Target, an ABM domain-containing protein: MITEIATLRIDSAKSAEFEAAVAAAATYFKADAGCHGMSLEKVIEDPGVYNLRVLWETVEAHTVGFRGSDNFQQWRALAGPFFIEPPKVVHCETVGNYF

Starting design, a 78-residue minibinder: SIDERFKNRIKQIIQNIKNFIEKIEEKLKELEEAIKKGSSKEEIEKIANEIKNLIWDIAMDMSDIILAIKQYLRELNQ

This is the structural model for those sequences.
């Protein structure tokens, strides 16, 4: 299991619409066999910035499997119109669960 | 083997890039048709934004190739 962290920048005036679009898109992540979790975090210090956290079986489940799928196209159709910068993506492995 | 996993990962990322390029070609034809028809500014901007997002998707896939190379080199050094 690895965690994708995608940093997304949008117009903060459209936060409610964006959050609704991401919620509607969750079904396309859930339908992907390599995806095991999805959440959206709003950055308190910069309200136009969000972190999308997605739990994948492997990096390739995200970068090859999901990104090559029709489910990805549906996600992008809902969320893509809100992006004002390219998404910035990293993949992380858990080194510890402390409590 | 790690060599075969690496080769397959690169091939699949390249295939995804090719698919995004095909979508861009389709959208460029839509844009050309919209301009020829005298479509509204809003319609033209919508198509342009879709092309922009596809370009961003390609850029991300190119970065994933670099990530795959770095991971492969780390595995060879273990």
């Amino acid at each position: 299991m690895i965690t994708e962290i995608a940093t997304l920048r949008i117009d903060s005036a459209k936060s409610a619409e964006f959050e609704a679009a991401v919620a509607a898109a969750a079904t396309y992540f859930k339908a992907d066999a390599g995806c095991h979790g999805m959440s959206l975090e709003k950055v308190i210090e910069d309200p136009g910035v969000y972190n999308l956290r997605v739990l994948w079986e492997t990096v390739e489940a995200h970068t090859v499997g999901f990104r090559g799928s029709d489910n990805f196209q549906q996600w992008r159709a809902l969320a893509g119109p809100f992006f004002i910068e390219p998404p910035k993506v990293v993949h992380c492995e858990t080194v510890g669960n402390y409590f | 083997s790690i060599d075969e996993r690496f080769k397959n990962r690169i091939k699949q990322i390249i295939q995804n890039i090719k698919n995004f390029i095909e979508k861009i070609e389709e959208k460029l034809k839509e844009l050309e048709e919209a301009i020829k028809k005298g479509s509204s500014k809003e319609e033209i901007e919508k198509i342009a934004n879709e092309i922009k997002n596809l370009i961003w998707d390609i850029a991300m896939d190119m970065s994933d190739i670099i990530l795959a190379i770095k991971q492969y080199l780390r595995e060879l050094n273990q």

The target site comprises helical residues (V59, E60, T63, V64, R67, G68, F72, Q73, R76, G80, P81), loop residues (F83 to P87, E93) and strand residues (V89, H91). The binder meets it with two helices: the first contributes R9, Q12, N16, F20 and K23, and the second N53, W56, D57, M60, D61 and D64. All structures and outcomes come from computational prediction, and none is measured. Mutations are always in the binder, and each round is built on and compared with the best design so far.

In round 1, D57->Q reduces predicted binding. D57 forms a salt bridge with target R76, lies against target F72 and takes part in a backbone hydrogen bond with target R67. The variant cannot be placed reliably, which suggests that a neutral amide is a poor substitute for the carboxylate.

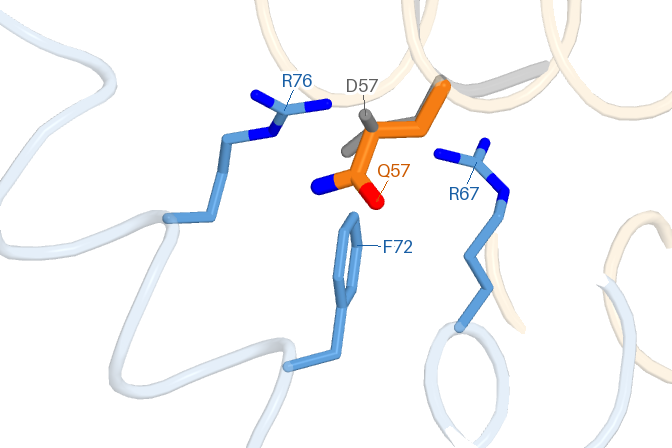
D57->Q laid onto the earlier pose near target R67, F72 and R76, with the old side chain gray, the new one orange and target residues blue. Only one of the repeated predictions is pictured each time, with dashes for its possible hydrogen bonds; some don't hold up in repeat predictions, and the text doesn't count them.

Round 2 tests M60->K + D64->G + L67->Y + Q71->E, which is predicted to be damaging. M60 rests on target R67 and V89, D64 on target T63, and L67 grazes target V59 and H91. No dependable complex emerges. Lysine beside an arginine and glycine within a helix are both plausible liabilities, but their effects cannot be separated.

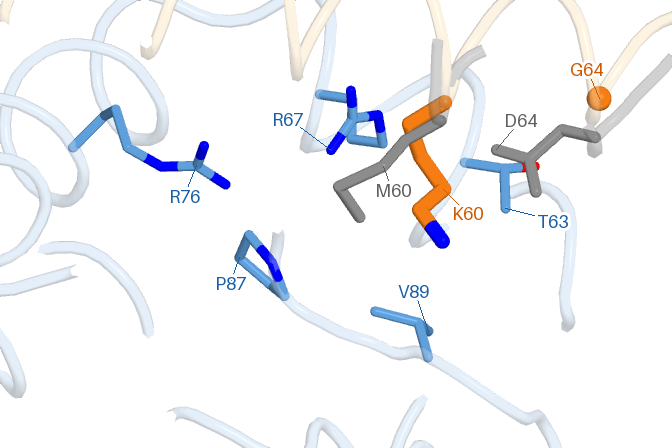
M60->K and D64->G with target T63, R67, R76, P87 and V89.

L54->G, in round 3, leaves predicted binding essentially unchanged. Neither residue makes lasting contact with the target, so the leucine appears dispensable here. The mutation is not kept.

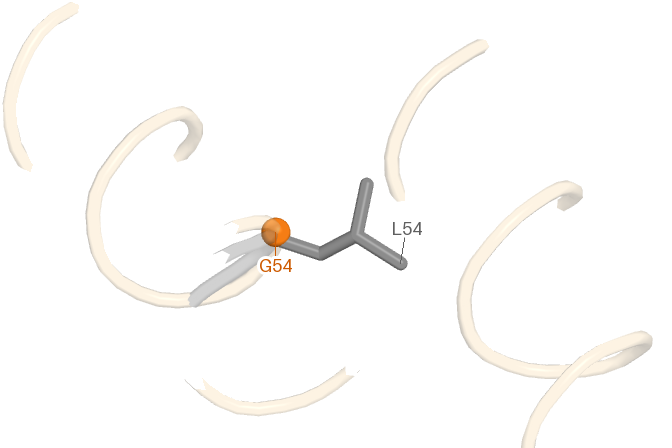
L54->G, with no target residue close enough to be drawn.

With D57->R in round 4, predicted binding is reduced. The pose again becomes uncertain. A positive charge replaces the partner of target R76 and is probably repelled by the nearby arginines.

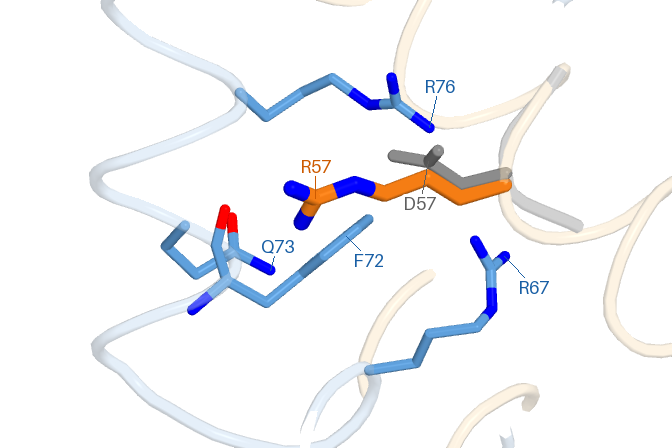
D57->R laid onto the earlier pose near target R67, F72, Q73 and R76.

Round 5 introduces D61->S, and predicted binding is greatly improved. D61 forms a salt bridge with target R67, whereas serine only brushes it. That arginine now pairs with binder D64 and meets binder F20, while binder N53 gains a hydrogen bond to target R76. D57 loses its backbone hydrogen bond, and M60 its contact with target V89. The smaller residue may let the arginine settle among better partners. This becomes the best design so far.

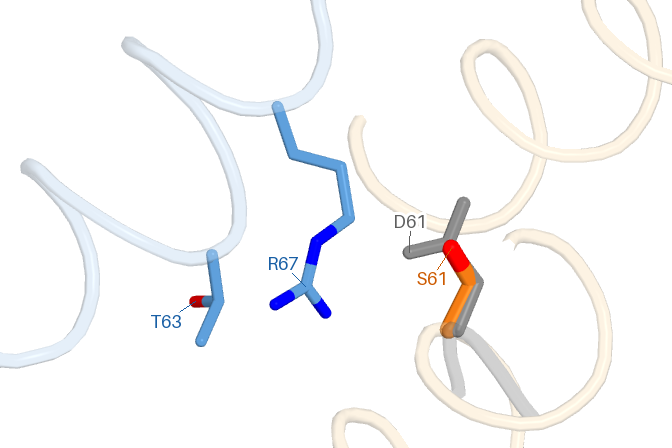
D61->S with target T63 and R67.

In round 6, N16->V + K23->T + N49->Q + D57->G is predicted to be severely damaging. N16 hydrogen-bonds to the backbone of target T63 and V64, K23 lies against target Q73, and N49 skims target G80, P81 and F83. The variant has no reliable pose. Losing D57 is a likely contributor, given rounds 1 and 4.

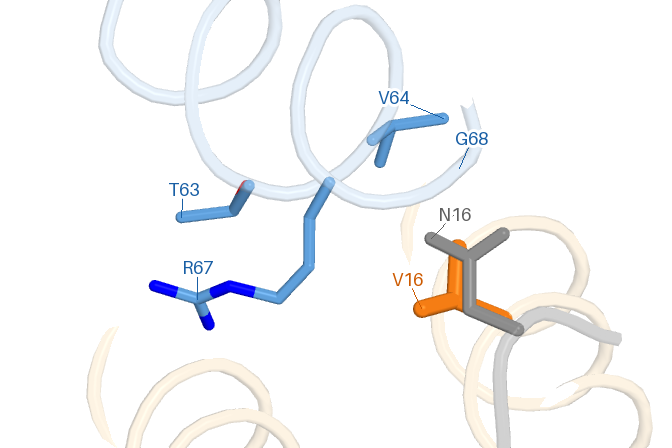
N16->V with target T63, V64, R67 and G68.

Predicted binding for round 7, F20->K + D57->S + M60->D + Q71->S, is sharply reduced. The set removes the ring that meets target R67 and F72, the acid paired with target R76, the methionine on target P87 and a marginal contact with target V59. The complex is too uncertain to show new contacts, and no single mutation can be blamed.

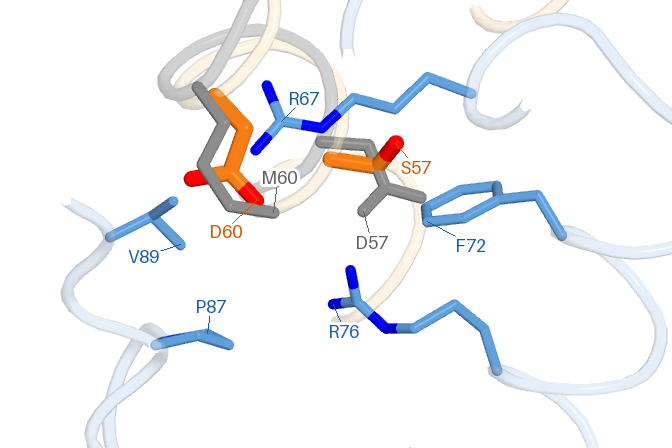
M60->D and D57->S with target R67, F72, R76, P87 and V89.

M60->Q is predicted to be tolerated in round 8, with no clear change. Where methionine rests on target P87, glutamine hydrogen-bonds to that residue's backbone, touches target V89 and makes a backbone hydrogen bond with target R67. These gains may be offset elsewhere, as binder N53 releases target R76 and binder W56 leaves target P87. The design retains M60.

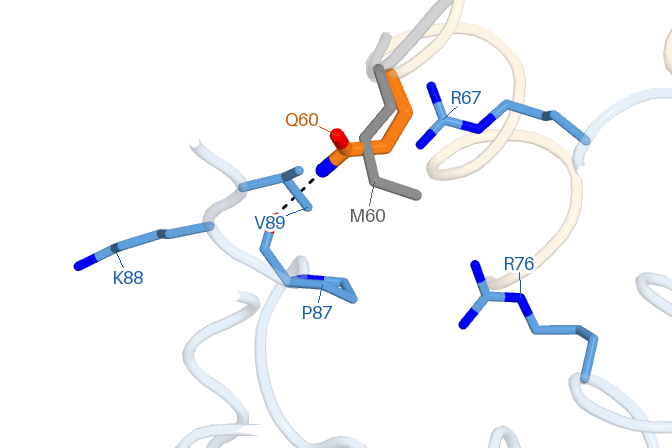
M60->Q with target R67, R76, P87, K88 and V89.

Round 9 combines Q12->E + F20->Y + L67->K + Q71->E, and predicted binding is strongly reduced. Q12 sits on target V64, L67 on target V59 and H91, and Q71 just reaches target V59, so three charges arrive beside largely nonpolar surfaces. F20, against target R67 and F72, gains a hydroxyl. Burying these polar groups could be costly, but no trustworthy pose is available to check this.

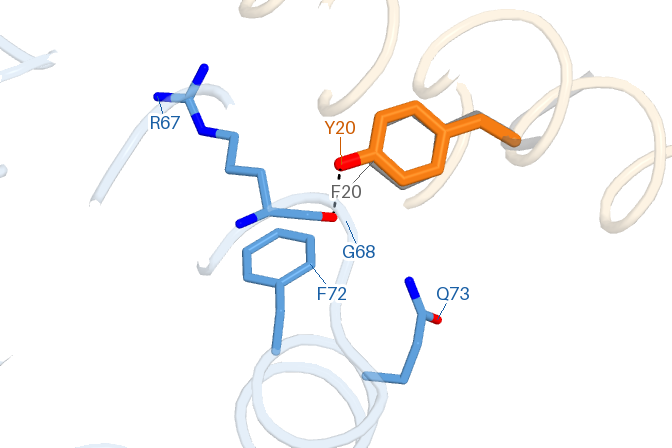
F20->Y with target R67, G68, F72 and Q73.

In round 10, N16->I is predicted to be advantageous. Asparagine's hydrogen bonds to the backbone of target T63 and V64 give way to isoleucine packing against target V64, R67 and G68. A hydrophobic side chain seems to suit this patch, where glycine leaves the helix surface open. Valine appears only alongside the loss of D57, so round 6 does not test that idea. I16 is carried forward.

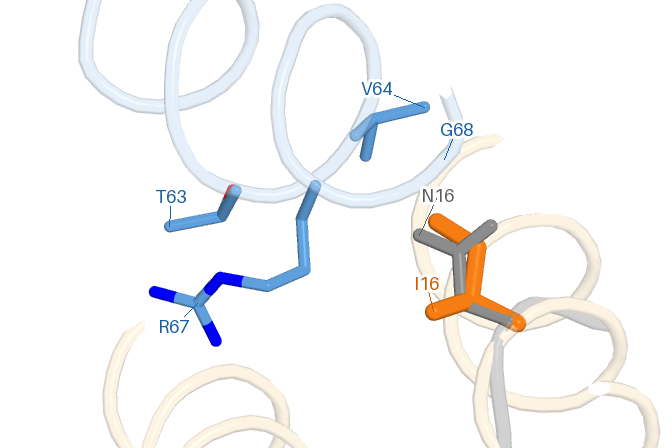
N16->I with target T63, V64, R67 and G68.

D64->E, in round 11, greatly reduces predicted binding. Glutamate still touches target T63 but lacks aspartate's salt bridge to target R67. Binder I16 also loses that arginine, and binder L67 loses target H91. With the charge conserved, the extra methylene probably disturbs the local fit.

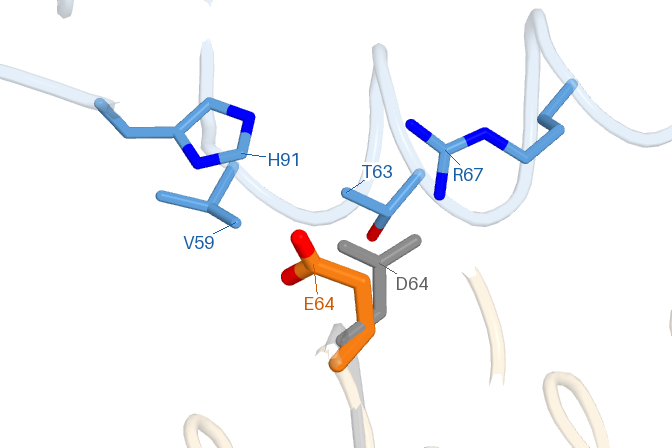
D64->E with target V59, T63, R67 and H91.

Round 12 applies D3->H + R9->T + K23->Q + M60->Q, and predicted binding is improved. Position 3 stays clear of the target, and T9 gives up the salt bridge to target E60, barely reaching it. Q23 trades contact with target Q73 for a hydrogen bond to target R76, plausibly a better match than lysine near an arginine. Q60 moves from target P87 to R67 and V89. Binder L54 now meets target R76, while binder F20 leaves target R67. No mutation can be credited individually, and M60->Q alone makes little difference in round 8. All four are kept.

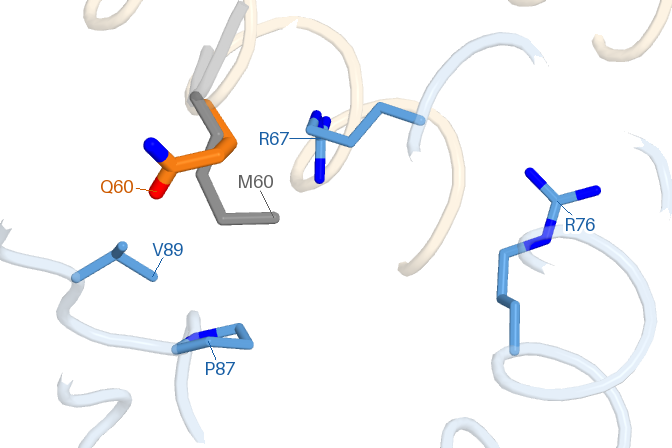
M60->Q with target R67, R76, P87 and V89.

For K52->R + L54->N + I69->T + Q71->M, round 13 gives improved predicted binding. R52 hydrogen-bonds to the backbone of target F83, which lysine only grazes. N54 replaces packing on target R76 with a hydrogen bond, and M71 turns a faint contact with target V59 into nonpolar packing. Position 69 remains off the interface. Binder F20 gains contact with target R76, and binder N53 stops packing against target G80. The benefit belongs to the set, which becomes the best design so far.

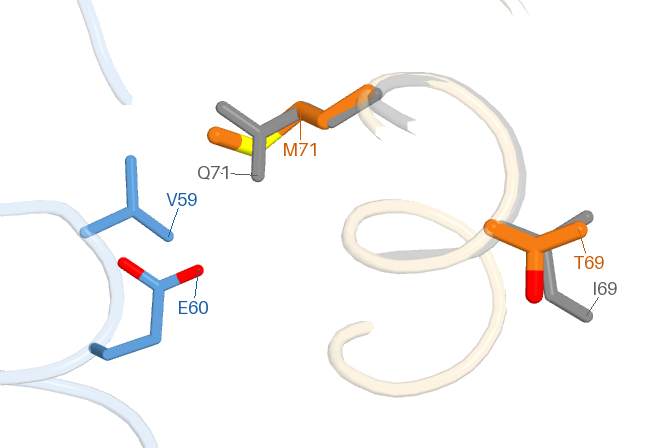
Q71->M and I69->T with target V59 and E60.

In round 14, Q12->V + W56->Y + D64->E + M71->R is predicted to be highly damaging. V12 stays on target V64, but the smaller Y56 shifts from target F83–P86 to E85–P87. R71 keeps target V59 and adds a salt bridge to target E60. Binder I16 loses target V64, and binder L67 loses target V59. D64->E is suspect after round 11, yet here it retains its salt bridge, so loss of that bond cannot explain both results.

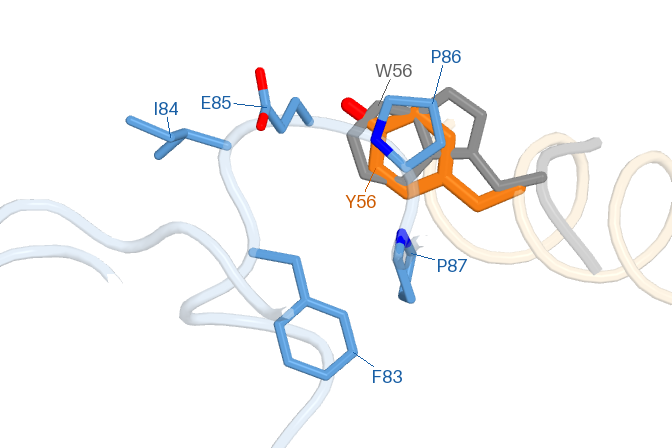
W56->Y with target F83, I84, E85, P86 and P87.

Predicted binding with L67->F in round 15 is reduced. Leucine spans target V59 and H91, whereas phenylalanine reaches only V59. Binder M71 loses that valine too, although binder Q23 gains a hydrogen bond to target Q73. The ring probably fits this spot less well than leucine.

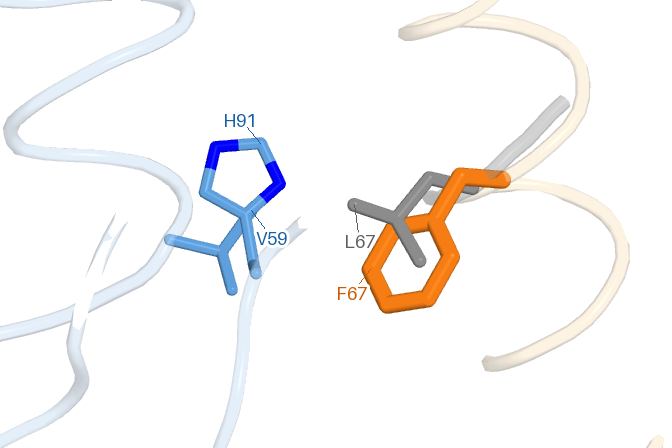
L67->F with target V59 and H91.

Round 16 tests F20->I + Q23->G + W56->F + L67->I, and predicted binding is greatly reduced. I20 and G23 no longer engage the target, giving up packing on target F72 and R76 and a hydrogen bond to the latter. I67 only skims target V59 and H91, and binder D57 loses its salt bridge to target R67. F56 keeps the same loop partners as tryptophan. The accumulated losses probably account for the result.

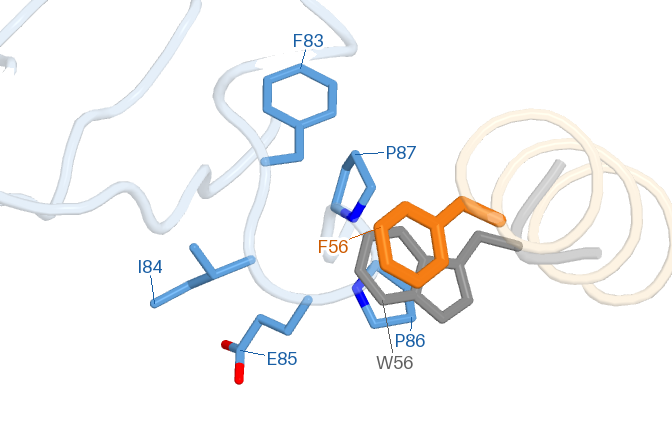
W56->F with target F83, I84, E85, P86 and P87.

The best design overall comes from round 13 and carries D3->H + R9->T + N16->I + K23->Q + K52->R + L54->N + M60->Q + D61->S + I69->T + Q71->M. Its interface is modelled with confidence, and its predicted binding is greatly improved over the start.

Final sequence: SIHERFKNTIKQIIQIIKNFIEQIEEKLKELEEAIKKGSSKEEIEKIANEIRNNIWDIAQSMSDIILATKMYLRELNQ

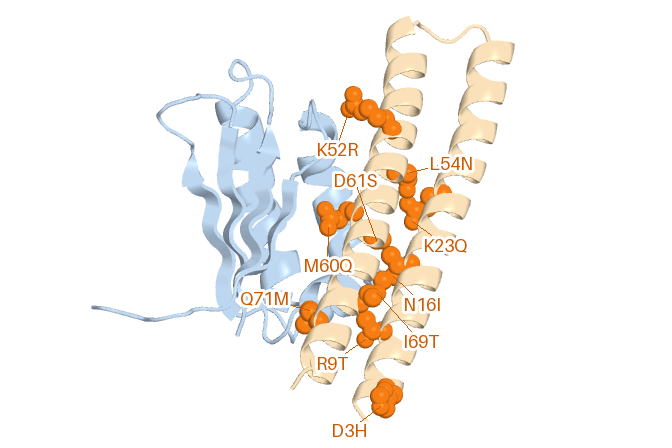
The final complex, with the target pale blue, the binder pale orange and side chains that differ from the start as orange spheres.

The predictions favor a binder organized around target R67 and R76. Single mutations support aspartate at binder 57, which pairs with both arginines, aspartate rather than glutamate at 64, and a small neutral serine at 61. They also support hydrophobic isoleucine at 16, against target V64 and G68, and leucine rather than phenylalanine at 67, against target V59 and H91.

Combined mutations give weaker support for F20 on target F72, W56 along the target F83–P86 loop, R52 at that loop's backbone, M71 on target V59, and the neutral amides Q23 and N54 beside target R76. Position 60 accepts methionine or glutamine. The predictions disfavor removing or reversing the charge at 57, lengthening the acid at 64, and probably placing charges on the nonpolar patches. Extra salt bridges are not reliably beneficial, since predicted binding improves in designs that give up those of R9 and D61.